# Mutating a helical minibinder against MMS19

A lone phenylalanine is the only aromatic residue in the chosen site on MMS19, a nucleotide excision repair protein from Cunninghamellaceae. The site is largely helical, with aliphatic side chains interspersed among polar ones, and the starting 69-residue minibinder lay against it with two helices. All structures were computed, and the consequence of each mutation was judged from a model's assessment of the interface rather than by experiment.

Target sequence: MATTEAPEVIADNVQSLIPALLKLLEPEEKNAMNVRIATLKCLAQFPSSVSRDVLLPYAVYVTKQLGRTLDDKKRLVRKEAVDCRGKWFTITA

Starting binder: DLFEILRRILRQVRRRRRGAAHGRFEADLRAFIFLKRLLSPLYEVLPDDEDVRRLMREISEAIEEIRAA

This is the structural model for those sequences.
Amino acid sequence: MATTEAPEVIADNVQSLIPALLKLLEPEEKNAMNVRIATLKCLAQFPSSVSRDVLLPYAVYVTKQLGRTLDDKKRLVRKEAVDCRGKWFTITA
Amino acid sequence: DLFEILRRILRQVRRRRRGAAHGRFEADLRAFIFLKRLLSPLYEVLPDDEDVRRLMREISEAIEEIRAA
């Protein structure tokens, strides 16, 4: 339902947000565990909160990049990455 | 980086303010509030970032200006 948002505003910002959030997960960034978990929680909100049409162009890219986070050294981060990736899988299923 | 994402959001809020008339204004405002809320897990984890806190206040103030107009 379009009554809660303007689609173009969301699409414009999602285009920028997704790559920036994924960058926070890169090992080179050396972000703290809490930052990595929070990033995954943000990404996990997208499939249920943003329209599939907006997310579809990014779904393969996101699920591929999250594959790297499945090897994170912290078990809590790995668990969050599995949950996040599972939610994004629903976009392409 | 996160700061650059939030700066882009602020620019879009300001641009939408110029175009706001009435009903479209409410839809635009709800979309911006939704996007701000989407980032809340990160914002709450990085509370000591002065630049982020200032930017979030500026976004909130711009949203309130749009609602008052």

Each design was made by mutating the baseline, the best binder up to that point, and was compared with it.

## L42I

Binder L42, in the second helix, rested against target L24, A38, T39 and C42. With isoleucine there, predicted binding was unchanged, and the baseline stood. The new side chain met the same residues, suggesting that either isomer fitted this pose.

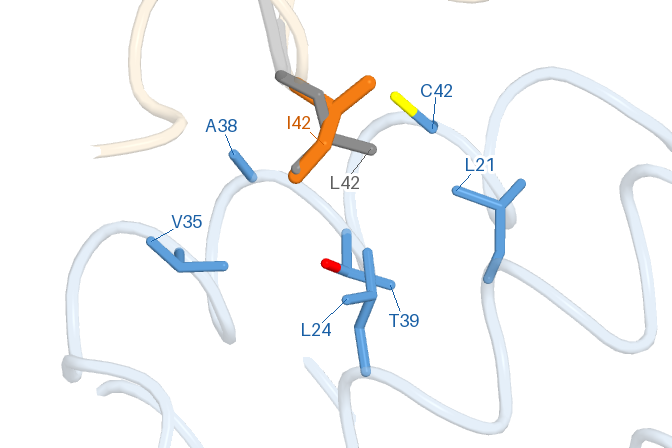
L42I near target L24, A38, T39 and C42, with the old side chain gray, the new one orange and target residues blue. The close-ups each come from a single predicted structure, whose polar contacts are dashed; some don't hold up in repeat predictions, and the text doesn't count them.

## L35E

L35, further back along that helix, contacted target I10 and N13. Glutamate in its place was predicted to destabilize the complex and was discarded. It only grazed target N13 and L17, so the mutation probably traded useful hydrophobic contact for a charge without a partner.

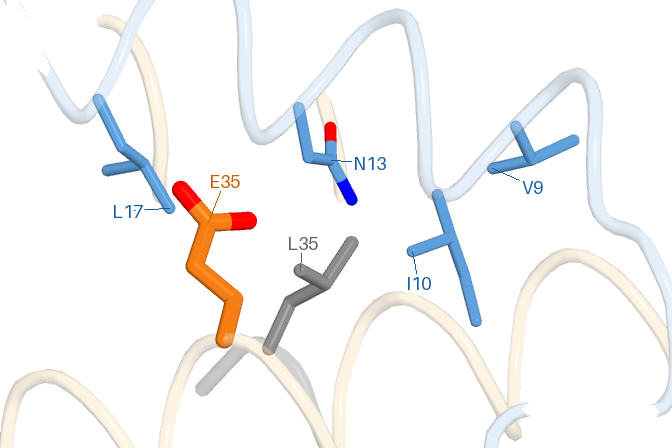
L35E beside target V9, I10, N13 and L17.

## D28F

Binder D28, also in the second helix, lay close to the like charge of target E8. The phenylalanine design came out level in the prediction and was not retained. Its ring reached target A6 and V9, but neither these contacts nor removal of the charge brought a net benefit.

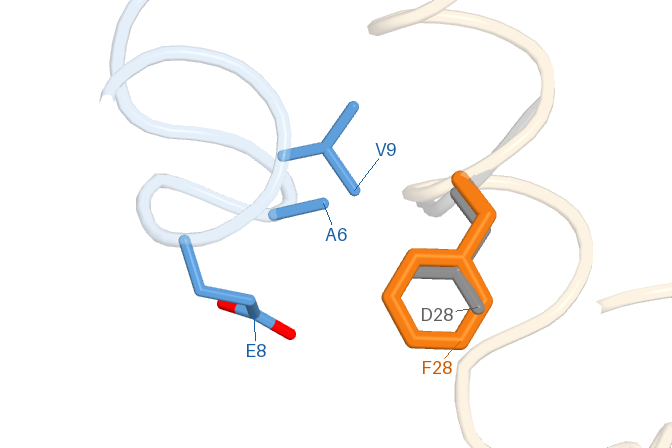
D28F with target A6, E8 and V9.

## A31E

A31, in the second helix, touched target V9 and I10 where a helix emerges from a loop. Glutamate improved predicted binding, and this design became the baseline. E31 lay against target P7, E8 and V9 and hydrogen-bonded to the backbone of E8, V9 and I10. A carboxylate can cap the free amides at the start of a helix, which may have helped. However, binder L2 and L6 also gained contacts while others were lost, so the cause was uncertain.

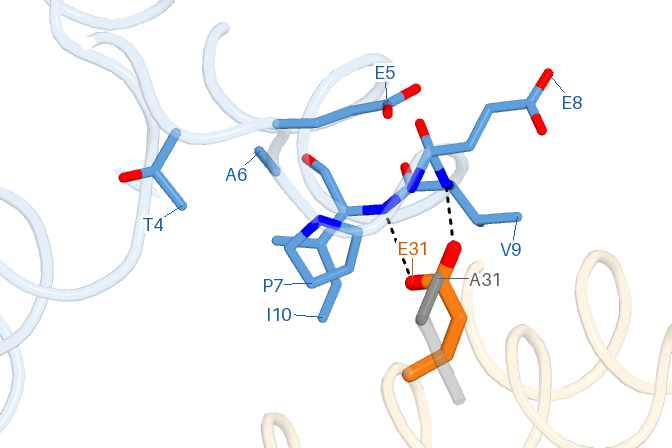
A31E alongside the target segment from T4 to I10.

## F34I

The ring of binder F34 spanned target P7, I10, S49 and V50. Isoleucine was predicted to stabilize the complex and was carried forward. It contacted only I10, but binder E31 now reached target I10, F32 regained V9 and R8 hydrogen-bonded to N13, although the first helix lost some hydrophobic contacts. The smaller side chain may have let the second helix settle more closely.

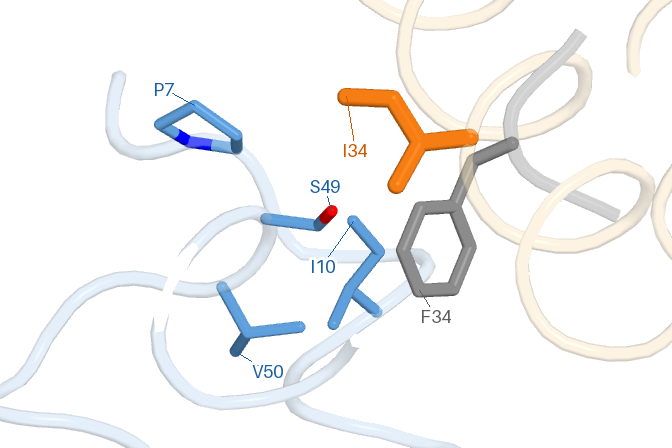
F34I among target P7, I10, S49 and V50.

## I9V

I9, in the binder's first helix, leaned on target N13. Predicted binding was weaker with valine, and isoleucine stayed. Valine, shorter by one carbon, scarcely reached N13, suggesting that length mattered here.

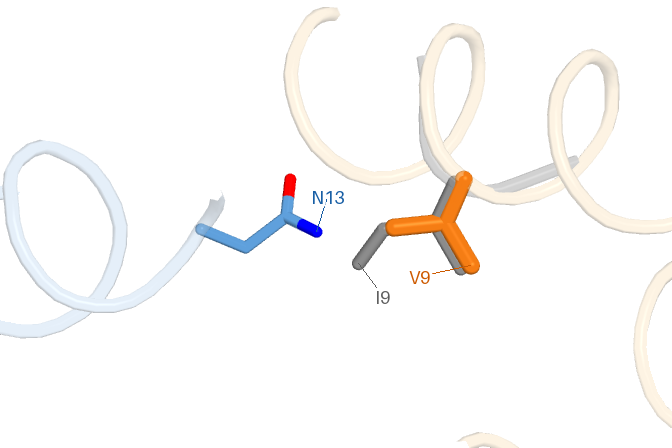
I9V facing target N13.

## L39E

L39, in the second helix, sat against target L17 and L21. Glutamate left the design far less likely to bind, by the model, and was rejected. The complex could no longer be placed with confidence, so no new contacts could be assigned. The cost of burying a charge against leucines was the likely cause.

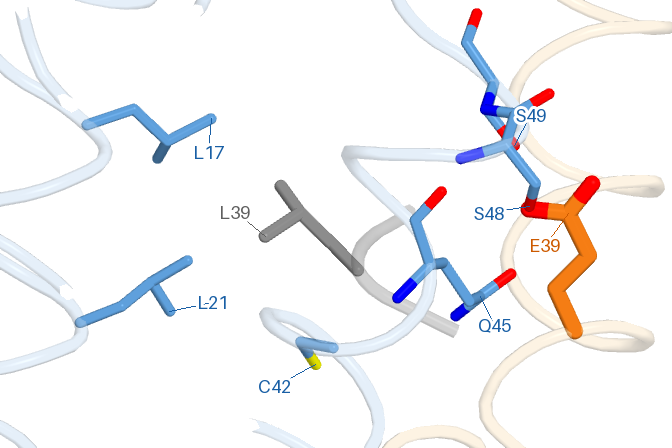
L39E overlaid on the earlier design's pose, near target L17, L21 and C42.

## I5L + I34D

Binder I5, in the first helix, contacted target S16 and L17, while I34 contacted target I10. The double mutant came out behind in the prediction and was dropped. L5 kept the same partners, whereas D34 made only marginal contact with I10, and binder E31 lost its packing there. A short, charged side chain beside a hydrophobic one was the more plausible cause, though neither mutation was tested alone.

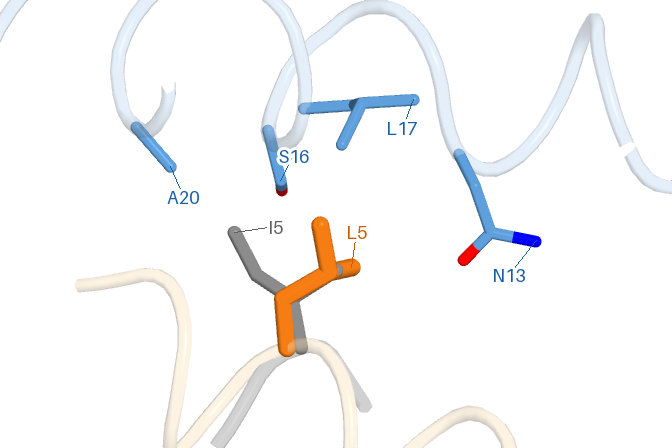
I5L near target S16, L17 and A20.

## A21P + R37G

Binder A21 lay in a loop without persistent target contact, and R37, in the second helix, made a backbone hydrogen bond with target Q45. Together, the mutations strengthened predicted binding, and both entered the baseline. P21 remained away from the target and G37 only brushed Q45. Binder P41 gained contact with Q45, while R8 lost its bond to target N13 and L42 its packing against L24. Proline may have stiffened the loop, or glycine made room near Q45, but their contributions could not be separated.

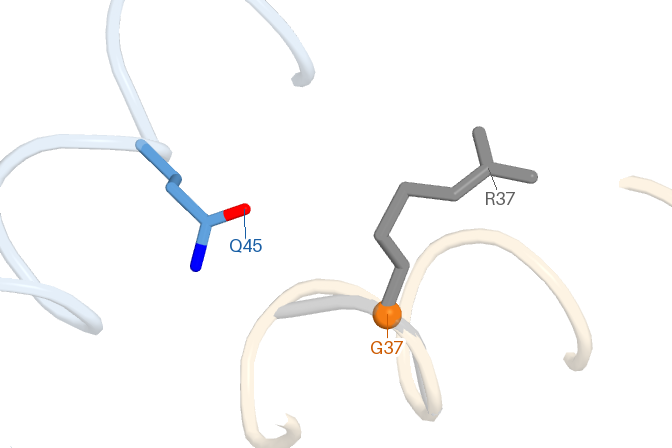
R37G next to target Q45.

## I34F

Binder I34 still touched only target I10. Restoring phenylalanine reduced predicted binding, so isoleucine remained. The ring reached target P7, I10, F46, S49 and V50, and the first helix gained contacts, but binder D28 and F32 lost V9 and E31 lost its packing on I10. As in the earlier comparison, a broader footprint seemed to come at the expense of neighboring residues.

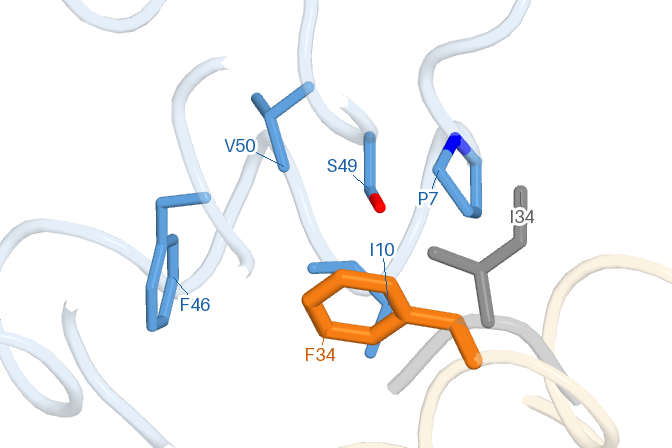
I34F among target P7, I10, F46, S49 and V50.

## R24I

R24, early in the binder's second helix, had no consistent partner on the target. The isoleucine design fell behind in the prediction and was set aside. It skimmed target P7, and binder L2 lost contact with target A20. These small shifts offered no clear explanation.

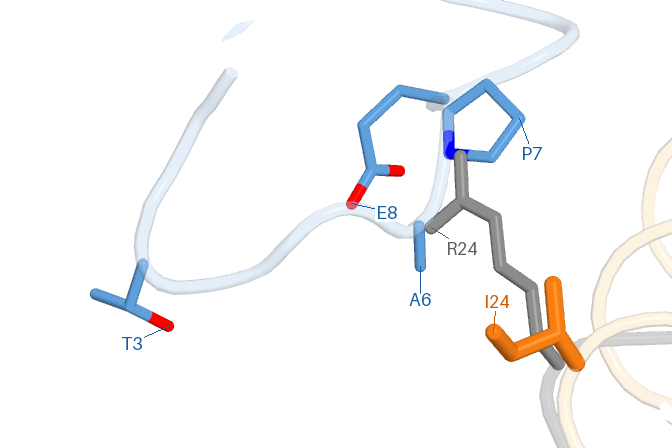
R24I near target T3, A6, P7 and E8.

## G23I

G23 lay in the binder's loop, with no lasting target contact. Isoleucine was predicted to destabilize the complex severely and was not kept. It also stayed clear of the target, while binder D28 lost contact with target V9. The effect was presumably indirect, since glycine permits backbone angles that a β-branched residue adopts poorly.

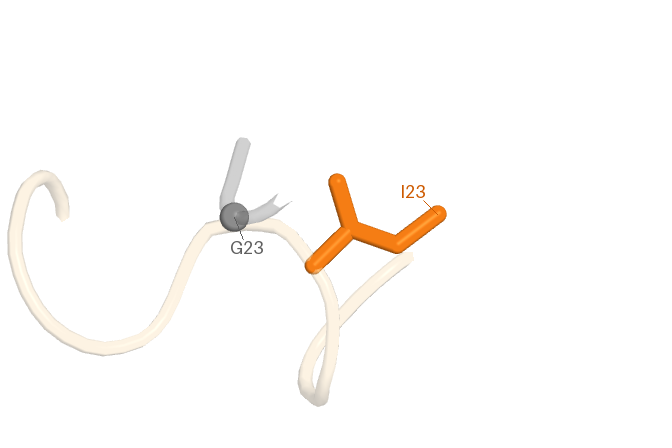
G23I, with no target residue near enough to be drawn.

## I34M

Methionine was next placed at position 34, where isoleucine contacted target I10. Predicted binding was unchanged, as was the baseline. M34 also met I10, consistent with a preference for a nonaromatic hydrophobic side chain rather than one exact shape.

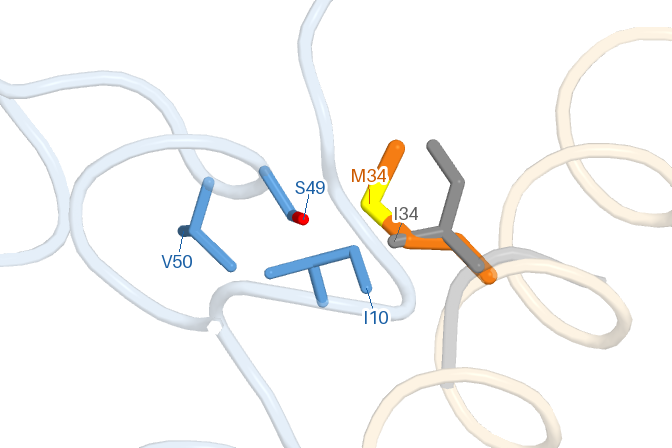
I34M with target I10, S49 and V50.

## E31A

Binder E31 lay against target V9 and I10 and hydrogen-bonded to their backbone. Reversion to alanine came out even in the prediction, and glutamate was retained. A31 preserved the packing without the hydrogen bonds. Those bonds were therefore apparently dispensable in this baseline, despite the earlier gain from A31E.

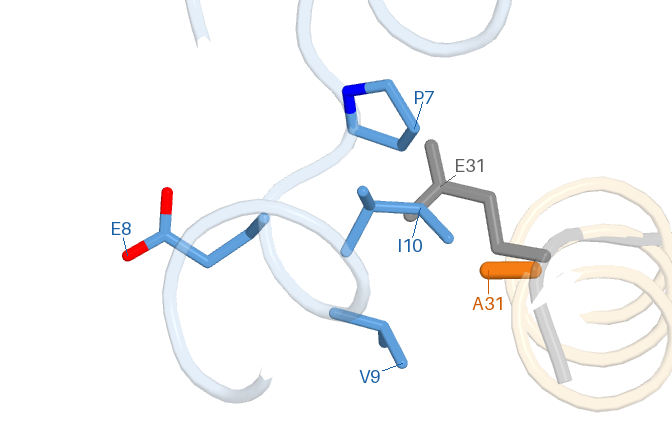
E31A beside target P7, E8, V9 and I10.

## Q12R + L35F

Q12, in the first helix, hydrogen-bonded to target N13, and binder L35 contacted target I10. Predicted binding was much weaker for the pair, and neither mutation was kept. R12 lost the bond and only grazed target V9, while F35 spread across target I10, N13, V14 and L17. Binder D28 and F32 lost contact with target V9, and E31 its bond to that residue. Crowding by the ring, loss of the glutamine's bond, or both could have been responsible.

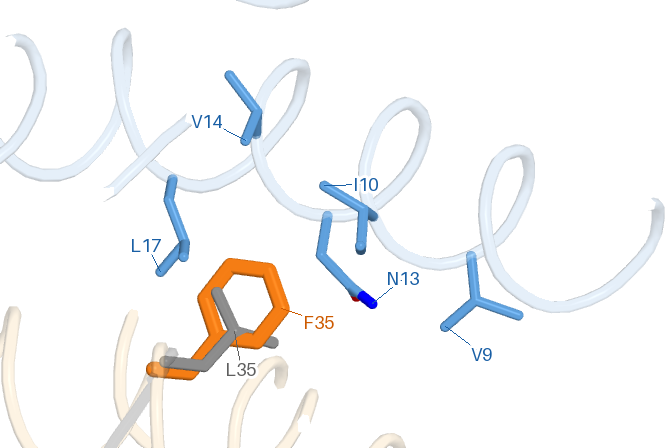
L35F against target V9, I10, N13, V14 and L17.

## L42I in the later baseline

By this stage, binder L42 made only light contact with target L21, L24, V35, A38, T39 and C42. This time isoleucine sharply reduced predicted binding, and leucine stayed. I42 settled against A38 and C42, but binder L2, D28 and L39 lost target A20, V9 and L21, respectively. Because the same mutation had been neutral before, the intervening changes had probably produced a pose less tolerant of β-branching here.

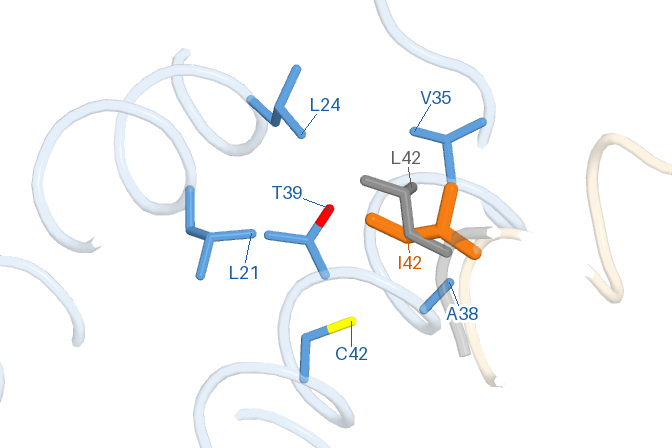
L42I among target L21, L24, V35, A38, T39 and C42.

## E31S

Serine was substituted for E31, the binder residue bonded to the backbone of target V9 and I10. The design was about as likely to bind, by the model, and the baseline was kept. S31 still touched both residues and hydrogen-bonded instead to the backbone of target A6. As with alanine, a small side chain appeared sufficient.

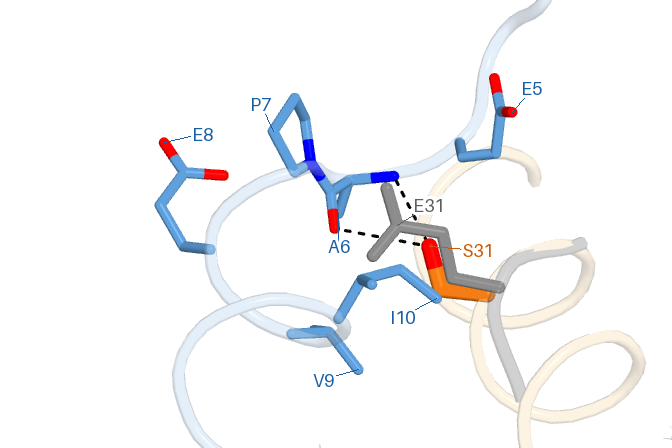
E31S alongside the target segment from E5 to I10.

## E31R

The same glutamate, with its contacts to target V9 and I10, was changed to arginine. This design came out far behind in the prediction and was rejected. R31 kept the packing but not the backbone bonds. Binder L2 and D28 also lost contacts, though they had done so with serine too. Since alanine had managed without the bonds, the likelier problem was a bulky positive group at the start of a helix, where the backbone already carries partial positive charge.

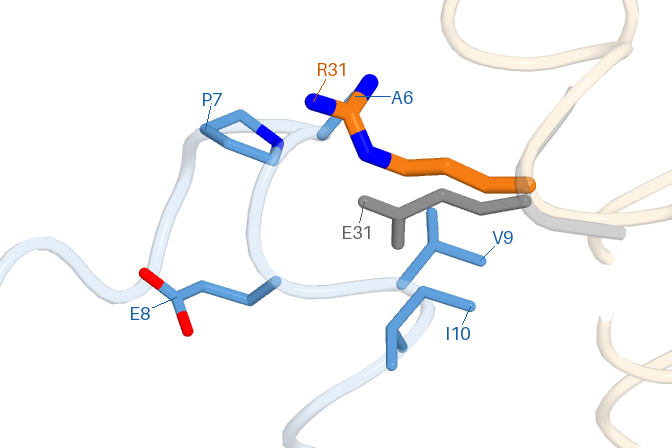
E31R beside target A6, P7, E8, V9 and I10.

## The resulting binder and the preferences of the site

The best design carried A21P + A31E + F34I + R37G. It came out far ahead of the starting binder in the prediction, with a confidently modelled interface.

Final binder: DLFEILRRILRQVRRRRRGAPHGRFEADLREFIILKGLLSPLYEVLPDDEDVRRLMREISEAIEEIRAA

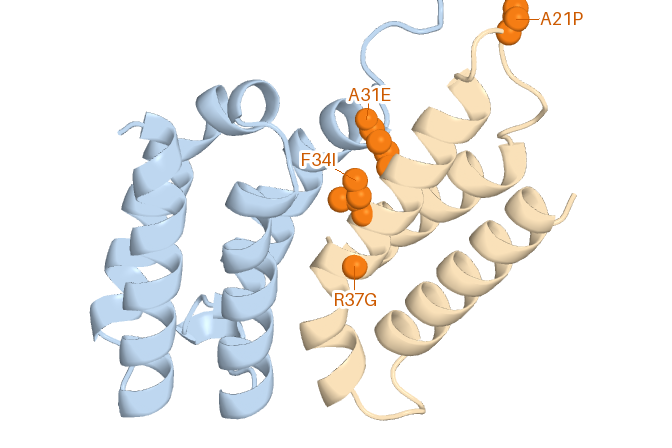
The final complex, with the target pale blue, the binder pale orange and side chains that differ from the start shown as orange spheres.

The predictions favored a hydrophobic face on the binder's second helix, with L35 against target I10, L39 against L21 and a nonaromatic residue, isoleucine or methionine, at position 34. Leucine was the safer choice at position 42. Binder D28, F32, L38, P41 and V45 completed this face, covering target V9, N34, V35, A38, K41, C42, Q45 and F46, although most were never varied. In the first helix, L2 and I5 covered target S16, L17 and A20, while target N13 was met by the hydrogen bond of Q12 and by I9, which was preferred to valine.

At position 31, facing target V9 and I10, the model accepted glutamate, alanine or serine but strongly disfavored arginine. It also favored P21 and G37 as a pair, and retention of G23 and R24. It disfavored acidic residues on the hydrophobic face, at positions 35 and 39 and probably 34, as well as phenylalanine at 34 and the combination Q12R + L35F. Overall, side chains that left their neighbors' contacts intact tended to fare better in the predictions than large rings that touched more of the target.